# Tuning a minibinder against a Myxococcota phosphoglycolate phosphatase

The target is a phosphoglycolate phosphatase from Myxococcota, possibly a single domain of the full protein. The binding site spans several helices and the loops beside them, mixing small residues, larger hydrophobic side chains and charged groups.

Target sequence: MKLVLFDLDGTLLDTGALYAESYRRGFAEVLEAPPTWEEMLRRKPASERSFLVDWYGERQGALIHDAVVAAYDALAEELLGGFFEGVPEMLDALRGEGVRMGIVTGKSRRAYASTVRHARLEGFEVIVLEEDVPQPKPDPGGIRKALREMGADGEPGVYVGDTPMDVEAAHAAGLVAGAALWARAEADRAQIAARLGAAERGAEVWVLEHPADLLRRLGSS

Starting binder, a helical miniprotein of 64 residues: MKKFLKLLKIIEKAKKSEREKAQIIMSAIMFIYNSENLEEIYKEYEKTGDYKKFKKELIEYLKS

The predicted pose of the binder on its target:
């Protein structure tokens, strides 16, 4: 039985601009000095809300997050990019072949609700959101929860995502990691492939330059 | 990518200095891309203060 779990943001849906502006507005509403881009990269935000609580504490982190998701909801119609090119065709093909699919995302329930008003997410047996687990990726808990709910503990499968934390979470859960590069600028793909493919501990990584590459890999495995 | 170009237009309309706009742009784009190429573009802007060149190179990167 073939099974694929997907990250959502940056893998299936083009939410980058929407999140970038939502965080900018959310930080600006609450903080006198929003974090610099260098600070964001150095500290490596783990998921939508949890890093805000980690960085700023429960009360201030929650205030920032409330502002972020309010901005997200207000901006979604304008700034949500929809599915990346080739993704709808990939999902249709997976459904047509009876591949079991789920979503495991660091996205909050509120942002998810806003997203699904603008983009149809059909054919996913399970959706695991940020609030559904105590720890964000790279912790494998979300992937493990999805597998349990699907009755697929111990079954072979692939987790497809676009960050090092996705690769690490997949491997910790015993899955193949599908490293999705199709959302990245062509100029950066070699660098990113090296970074994501360097997960060396004997665990398998599929470098996926195009959504159709997932279909090819599943057909040969 | 199309939506990020739209975001750049929104940022350009803000009543902010060129330096503030450059920081906002870098915050948005590095959160998404985390690219050495983008870091190099920003470092050149820091040296020269040439905001027009910064934007031109950024747009060329986004179209690649």
């Amino acid at each position: 039985m073939k099974l694929v779990l997907f990250d959502l943001d940056g893998t299936l849906l083009d939410t980058g601009a929407l999140y970038a502006e939502s965080y900018r507005r959310g930080f600006a509403e609450v903080l006198e000095a929003p974090p610099t881009w260098e600070e964001m990269l150095r500290r490596k935000p783990a998921s939508e809300r949890s890093f805000l609580v980690d960085w700023y504490g429960e009360r201030q982190g929650a205030l920032i997050h409330d502002a972020v998701v309010a901005a997200y909801d207000a901006l979604a119609e304008e700034l949500l990019g929809g599915f990346f090119e080739g993704v709808p065709e990939m999902l249709d093909a997976l459904r047509g072949e009876g591949v079991r699919m789920g979503i495991v995302t660091g996205k909050s329930r509120r942002a998810y609700a806003s997203t699904v008003r603008h983009a149809r997410l059909e054919g996913f047996e399970v959706i695991v959101l940020e609030e559904d687990v105590p720890q964000p990726k790279p912790d494998p808990g979300g992937i493990r929860k999805a597998l349990r709910e699907m009755g697929a503990d111990g079954e072979p499968g692939v987790y497809v995502g676009d960050t090092p934390m996705d690769v690490e979470a997949a491997h910790a859960a015993g899955l193949v990691a599908g490293a999705a590069l199709w959302a990245r600028a062509e100029a950066d793909r070699a660098q990113i492939a090296a970074r994501l493919g360097a997960a060396e501990r004997g665990a398998e990584v599929w470098v996926l330059e195009h959504p159709a590459d997932l279909l090819r890999r599943l057909g040969s495995s | 990518m199309k939506k990020f170009l739209k975001l750049l237009k929104i940022i350009e309309k803000a009543k902010k200095s060129e330096r503030e706009k450059a920081q906002i742009i870098m915050s948005a784009i590095m959160f998404i891309y985390n690219s050495e190429n983008l870091e190099e573009i920003y470092k050149e802007y820091e040296k020269t203060g040439d905001y027009k060149k910064f934007k031109k190179e950024l747009i060329e990167y986004l179209k690649s």

All structures and outcomes here are computed by a structure prediction model rather than measured, so real binding may differ.

At the start, the binder's first helix lies against target Ala17 and Glu21 and the stretch from Glu78 to Gly81. Its second helix presents Met26, Met30 and Phe31 to a hydrophobic surface formed by target Tyr23, Trp37, Met40, Leu41 and Pro45. Further along the binder, Ser35, Asn37 and Tyr61 hydrogen-bond to target Asp188. Each candidate is made from the best design so far and compared with it.

## Around target Leu41, Arg24 and Gly16

The first candidate, N34L, in the loop after the binder's second helix, is predicted to bind about as tightly as the start. Binder Asn34 rests against target Leu41, and leucine keeps that contact while also reaching Met40 and Lys44. A nonpolar side chain looks like a natural match for these neighbors, but the wider contact brings no clear gain, and Asn34 stays.

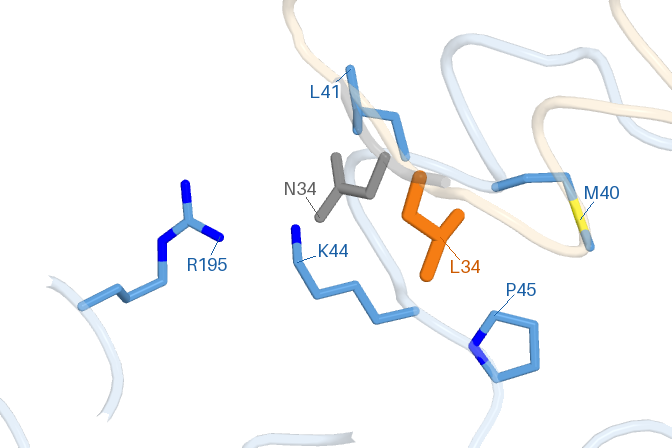
N34L beside target Met40, Leu41 and Lys44, with the old side chain in gray, the new one in orange and target residues in blue. Each close-up shows one of several predicted models, with close polar atoms joined by dashes; only those that persist from model to model count as bonds in the text.

A28S, in the second helix, is computed to be neutral. Binder Ala28 only grazes target Ala20, and serine grazes both Ala20 and Arg24. The added hydroxyl finds no hydrogen-bond partner on the target, which may be why it makes so little difference. The mutation is not kept.

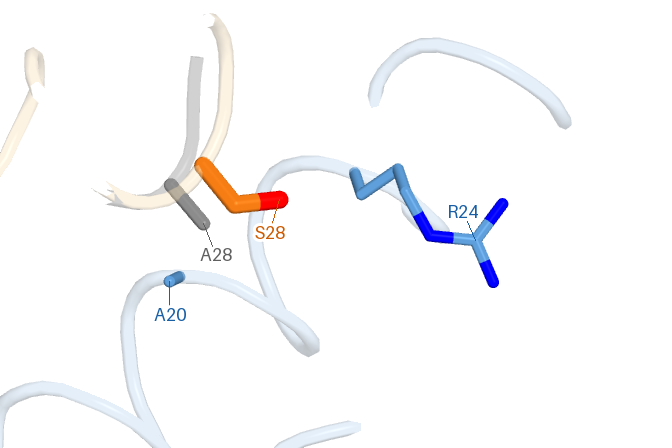
A28S with target Ala20 and Arg24.

Trimming a side chain in the fourth helix with I59V leaves predicted binding essentially unchanged. Neither isoleucine nor valine makes lasting contact with the target from here, so removing one carbon has no direct bearing on the interface. The binder retains Ile59.

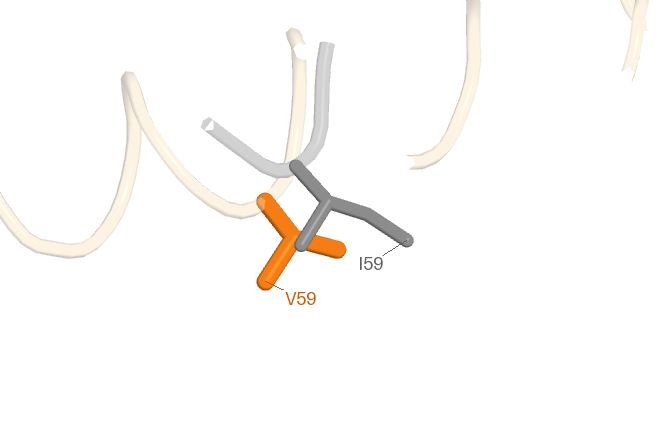
I59V, with no target residue near enough to be drawn.

I24A, back in the second helix, is also predicted to make little difference. Binder Ile24 leans on target Arg24, which alanine can hardly reach. Elsewhere, binder Gln23 gains hydrogen bonds to target Glu38 and the Trp37 backbone, and binder Met30 meets target Met40, while contacts with target Leu80, Ala17 and Pro45 are lost. These gains and losses may offset each other, and Ile24 stays.

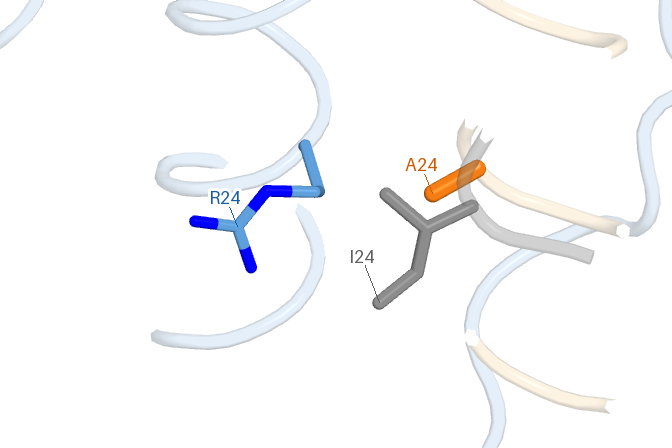
The binder's I24A mutation next to target Arg24.

The candidate carrying F4Y, in the first helix, is computed to bind about as well as the start. Binder Phe4 touches target Ala17. Tyrosine covers Gly16 as well and hydrogen-bonds to its backbone, and a backbone hydrogen bond appears between binder Asn34 and target Gln191. New hydrogen bonds have to replace those made with water, which could explain the lack of a net gain. Phe4 is retained.

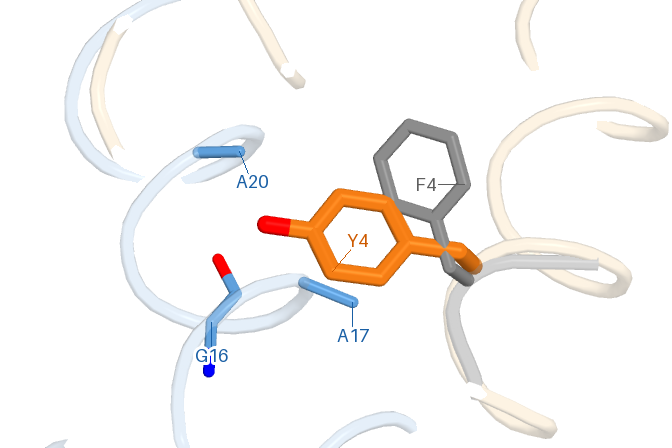
F4Y near target Gly16, Ala17 and Ala20.

With S27H, in the second helix, predicted binding again holds level. Binder Ser27 sits at the fringe of target Pro35, Thr36 and Trp37, whereas the larger histidine settles against Arg24. Binder Phe31 exchanges target Pro45 for Tyr19, and binder Phe4 and Glu36 lose touch with target Ala17 and Gln191, respectively. The ring seems to rearrange the interface without improving it, and the mutation is dropped.

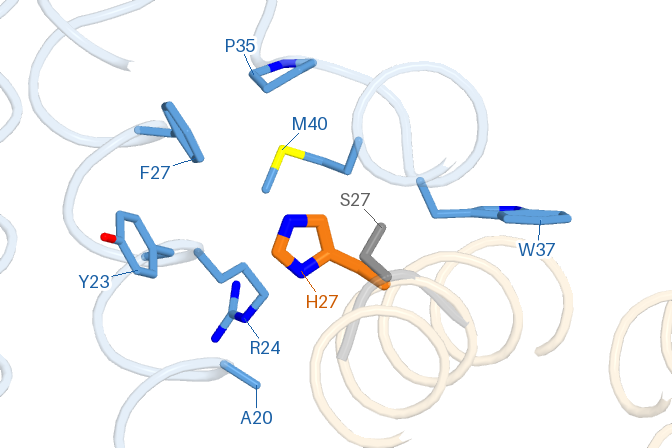
S27H among target Tyr23, Arg24, Pro35, Trp37 and Met40.

## Target Asp188 and the face opposite the second helix

Y61A, in the binder's fourth helix, is predicted to impair binding. Tyr61 lies against target Ala185 and Asp188 and hydrogen-bonds to the aspartate, while alanine makes no stable target contact. Other parts of the binder shift too: Ile10, Phe31 and Ile32 find new neighbors, but contacts from Phe4, Phe31 and Asn34 to target Ala17, Pro45 and Leu41 disappear. The simplest reading is that these shifts cannot make up for the missing ring and hydroxyl.

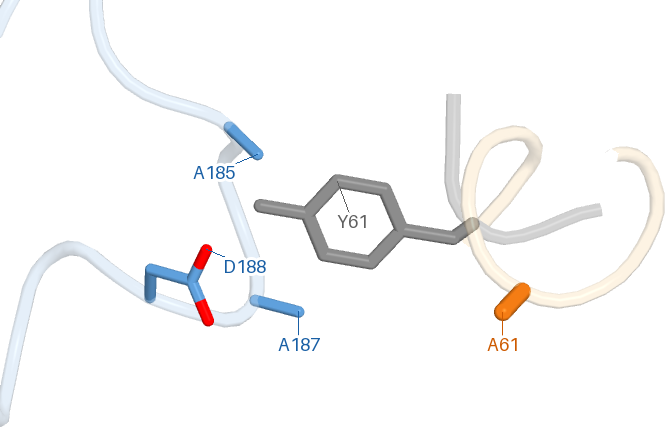
Y61A with target Ala185, Ala187 and Asp188.

At the same position, Y61Q is computed to be unfavorable as well. Glutamine can donate a hydrogen bond in principle, but here it only brushes target Ala187 and recovers none of tyrosine's interactions with Ala185 and Asp188. Together, the two substitutions suggest that polarity alone is not enough, and that the rigid ring supplies surface contact while holding a donor within reach of the carboxylate. Binder Tyr61 stays.

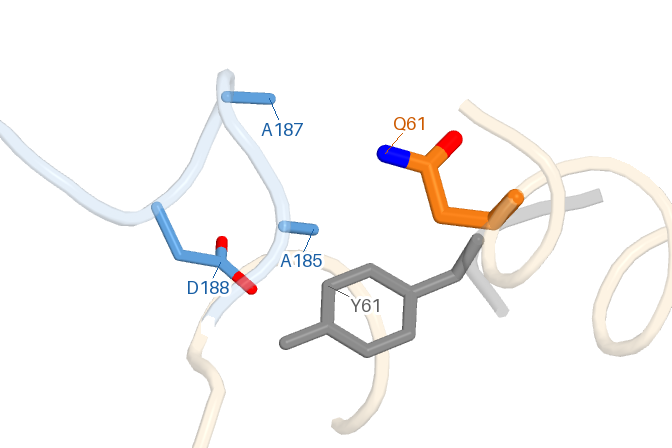
Y61Q with target Ala185, Ala187 and Asp188.

Q23K, in the second helix, has no clear effect on predicted binding. Binder Gln23 makes only glancing contact with target Trp37, and lysine has no persistent partner. A positive charge that forms no salt bridge probably has little to offer here, and the mutation is not carried forward.

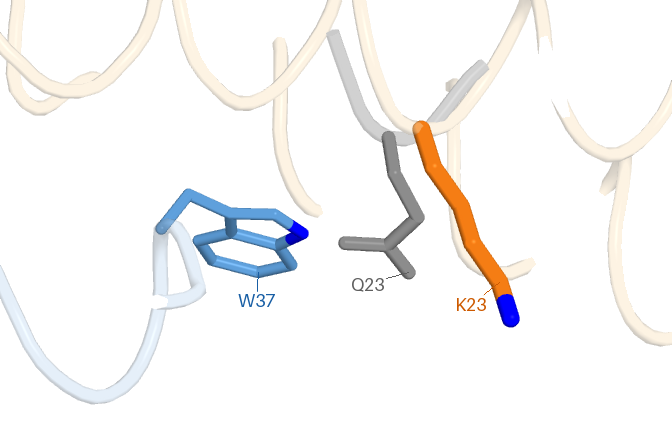
The binder's Q23K mutation near target Trp37.

The A28F candidate is predicted to bind more weakly. Where binder Ala28 only skims target Ala20, phenylalanine presses against both Ala20 and Arg24. At the same time, binder Glu46 ends up close to target Glu38, bringing negative charges together. Since the small serine is tolerated at this position, a plausible cause is that the bulky ring nudges the binder into a less comfortable placement. Ala28 is retained.

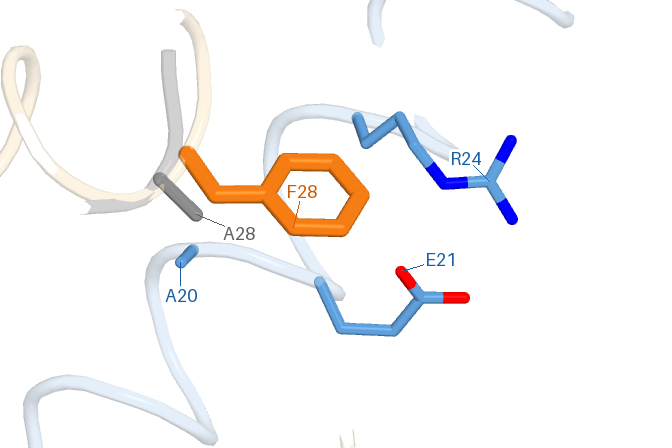
A28F beside target Ala20, Glu21 and Arg24.

S35K, in the loop after the second helix, is computed to be strongly unfavorable. Binder Ser35 hydrogen-bonds to target Asp188. Lysine might be expected to pair with that acid, yet it holds no steady contact with the target. Binder Phe4, Phe31 and Asn34 also lose their contacts with target Ala17, Pro45 and Leu41, and gains elsewhere, including a salt bridge from binder Glu36 to target Arg195, do not compensate. The geometry probably suits a short hydroxyl far better than a long, flexible cation. The start remains the best design so far.

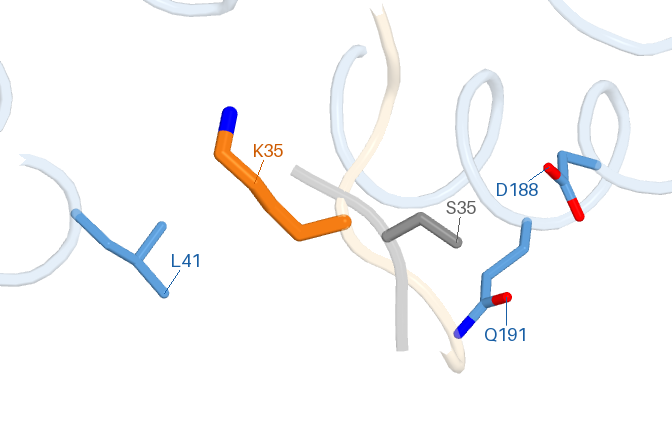
S35K with target Leu41, Asp188 and Gln191.

## The basic rim at target Arg184, Lys44 and Arg195

Removing a hydroxyl with Y33F, at the end of the second helix, is predicted to be neutral. Binder Tyr33 has only marginal contact with target Arg184, and the phenylalanine variant forms a backbone hydrogen bond to it. The hydroxyl therefore appears dispensable, but its removal brings no advantage and the mutation is not kept.

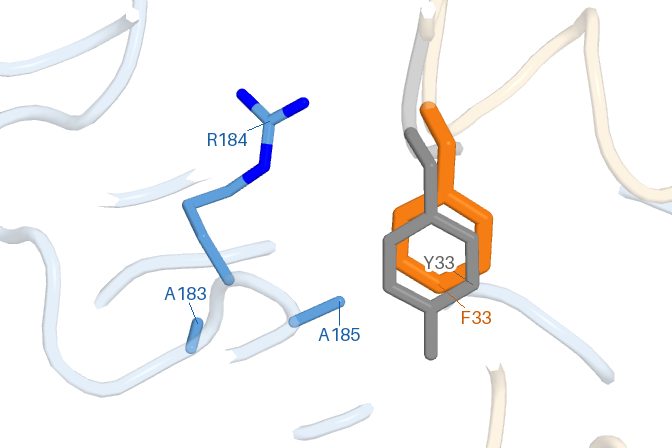
Y33F alongside target Ala183, Arg184 and Ala185.

N34D leaves computed binding about where it was. Aspartate preserves the contact that binder Asn34 makes with target Leu41 and adds salt bridges to target Lys44 and Arg195. The charges match, but the cost of stripping water from them may cancel the attraction. With asparagine, leucine and aspartate all faring alike, this loop position looks tolerant, and Asn34 stays.

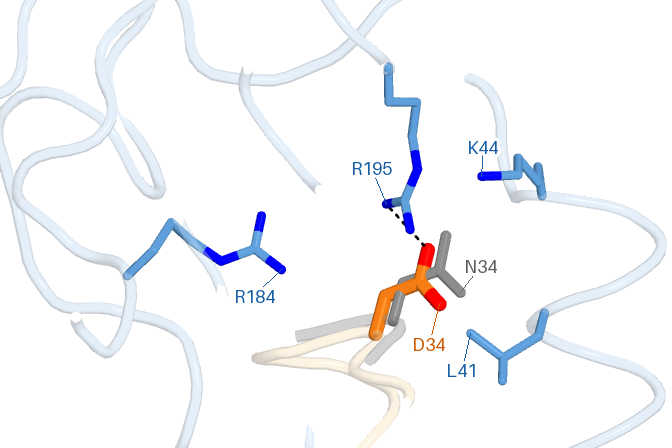
N34D among target Leu41, Lys44, Arg184 and Arg195.

## The target helix from Gly16 to Arg24

L7V, in the binder's first helix, is predicted to improve binding. Valine touches the same target residues as leucine, Ala17 and Glu21. The difference appears about a turn along the binder helix, where Ile10 now meets target Glu21 and Ile11 meets target Arg24. The shorter side chain may let the helix settle closer, so that these isoleucines can reach the nonpolar stems of the charged target residues. This candidate becomes the best design so far, and Val7 is carried forward.

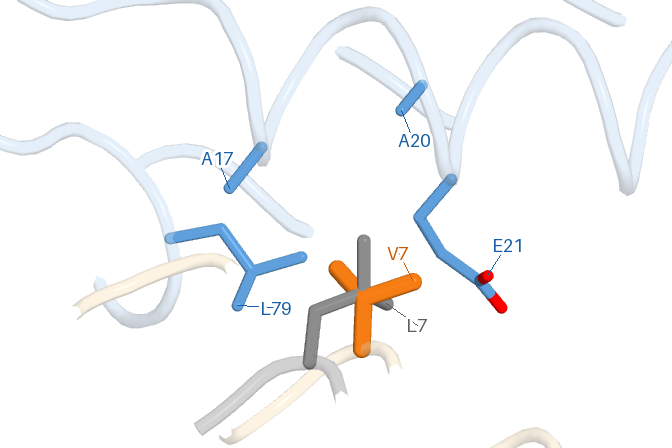
L7V with target Ala17, Ala20, Glu21 and Leu79.

Adding I32F, in the second helix, is computed to neither help nor hurt. In the Val7 design, binder Ile32 sits against target Gly16 and Ala20, and phenylalanine extends that contact to Tyr19 and Tyr23. There seems to be room for a ring, though the contacts do not explain why it earns nothing. Ile32 is retained.

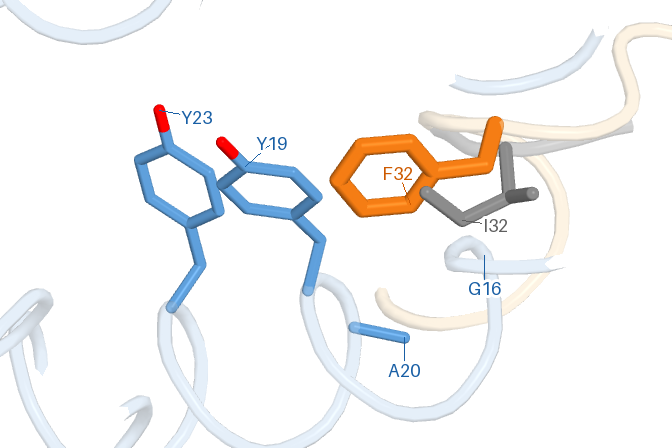
I32F near target Gly16, Tyr19, Ala20 and Tyr23.

## Along the second helix, facing target Trp37 and Arg184

The M26I candidate is predicted to bind about as tightly as the best design so far. Methionine and isoleucine both lie against target Trp37, suggesting that the indole accepts either a flexible or a branched hydrophobic partner here. The binder keeps Met26.

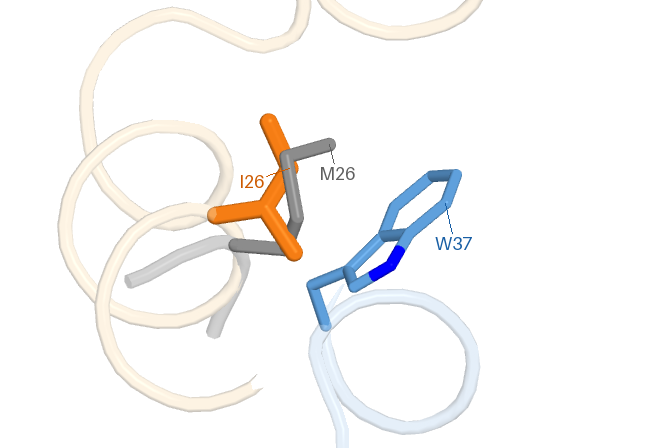
M26I beside target Trp37.

Y33V is computed to be favorable. In the Val7 design, binder Tyr33 already makes a backbone hydrogen bond to target Arg184, and valine preserves it. The changes lie elsewhere: binder Lys6 gains a hydrogen bond to the backbone of target Glu78, and binder Ala28 comes against target Arg24. Meanwhile, binder Met1 loses its backbone hydrogen bond to target Asp14, and binder Lys3 leaves target Leu80.

Phenylalanine was neutral at this position, although that was before L7V. Shedding the whole ring may allow the binder to seat itself better, but the local contacts do not establish this. The design with L7V and Y33V is now the best design so far.

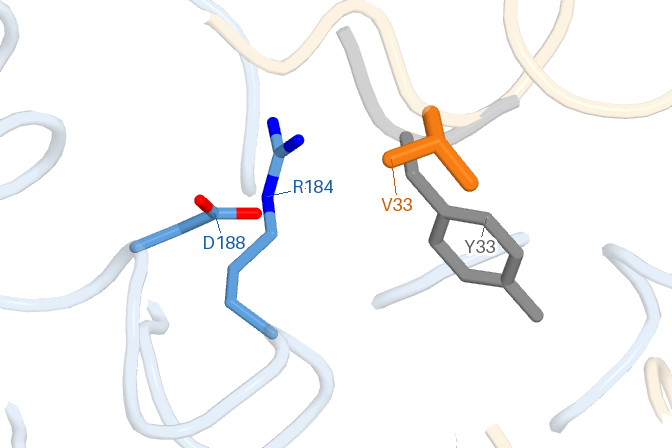
Y33V with target Arg184 and Asp188.

With S27N added, the binder is predicted to bind more tightly. In this background, binder Ser27 hydrogen-bonds to the backbone of target Trp37. Asparagine maintains that bond and also rests against target Thr36. Its amide seems to offer a little more contact surface while still fitting the backbone, whereas the larger histidine, tried in the starting design, lay against target Arg24 to no benefit. S27N is kept.

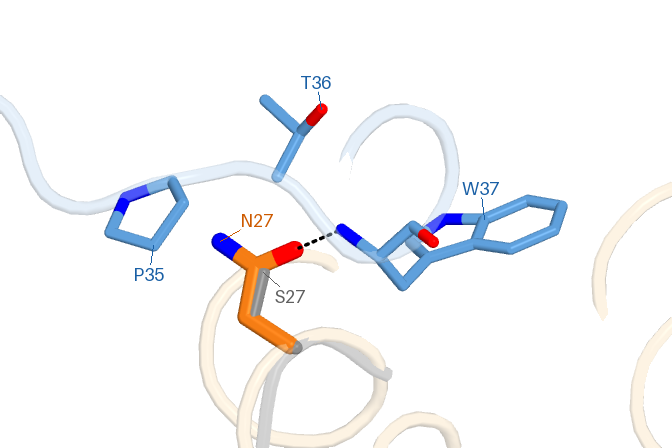
S27N next to target Pro35, Thr36 and Trp37.

## The interface as a whole

The best design overall combines L7V, S27N and Y33V. It is predicted to bind much more tightly than the start, and its interface is modelled with confidence.

Final sequence: MKKFLKVLKIIEKAKKSEREKAQIIMNAIMFIVNSENLEEIYKEYEKTGDYKKFKKELIEYLKS

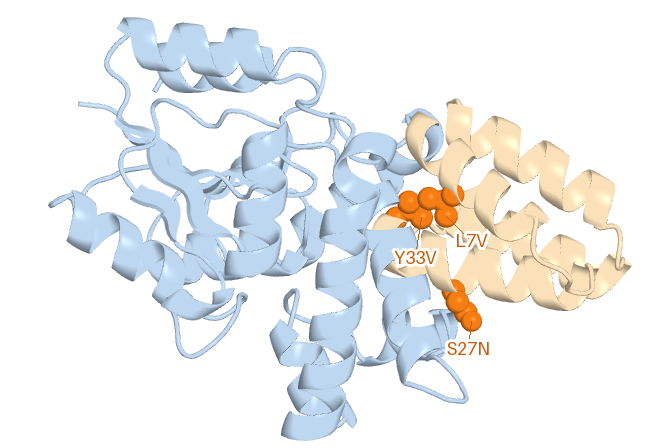
The final complex, with the target in pale blue, the binder in pale orange and the side chains changed by L7V, S27N and Y33V as orange spheres.

The predictions favor a binder that meets target Asp188 with well-placed, neutral hydrogen-bond donors. The clearest evidence is for the short Ser35 and the aromatic Tyr61, since every replacement tried there is computed to weaken binding. Binder Asn37 joins the same network, though it was never varied.

The modelled hydrophobic contact centers on binder Met26, Met30 and Tyr42 around target Trp37, and on binder Phe31 against target Tyr23, Met40 and Pro45. Of these binder positions only 26 was varied, and it accepts isoleucine too. Binder Phe4 and Ile32 cover the small residues around target Gly16 and Ala20, while binder Lys3 and Lys6 hydrogen-bond to the backbone of target Glu78.

Around these contacts, the predictions favor modest side chains on the binder: valine at 7 and 33, asparagine at 27 to meet target Thr36 and the Trp37 backbone, and something as small as alanine or serine at 28. Extra hydrogen bonds, nonpolar contact or salt bridges at positions 4, 32 and 34 bring no computed gain. The changes they argue against are a bulky ring at 28, replacing Tyr61 with alanine or glutamine and, most strongly, a lysine in place of Ser35.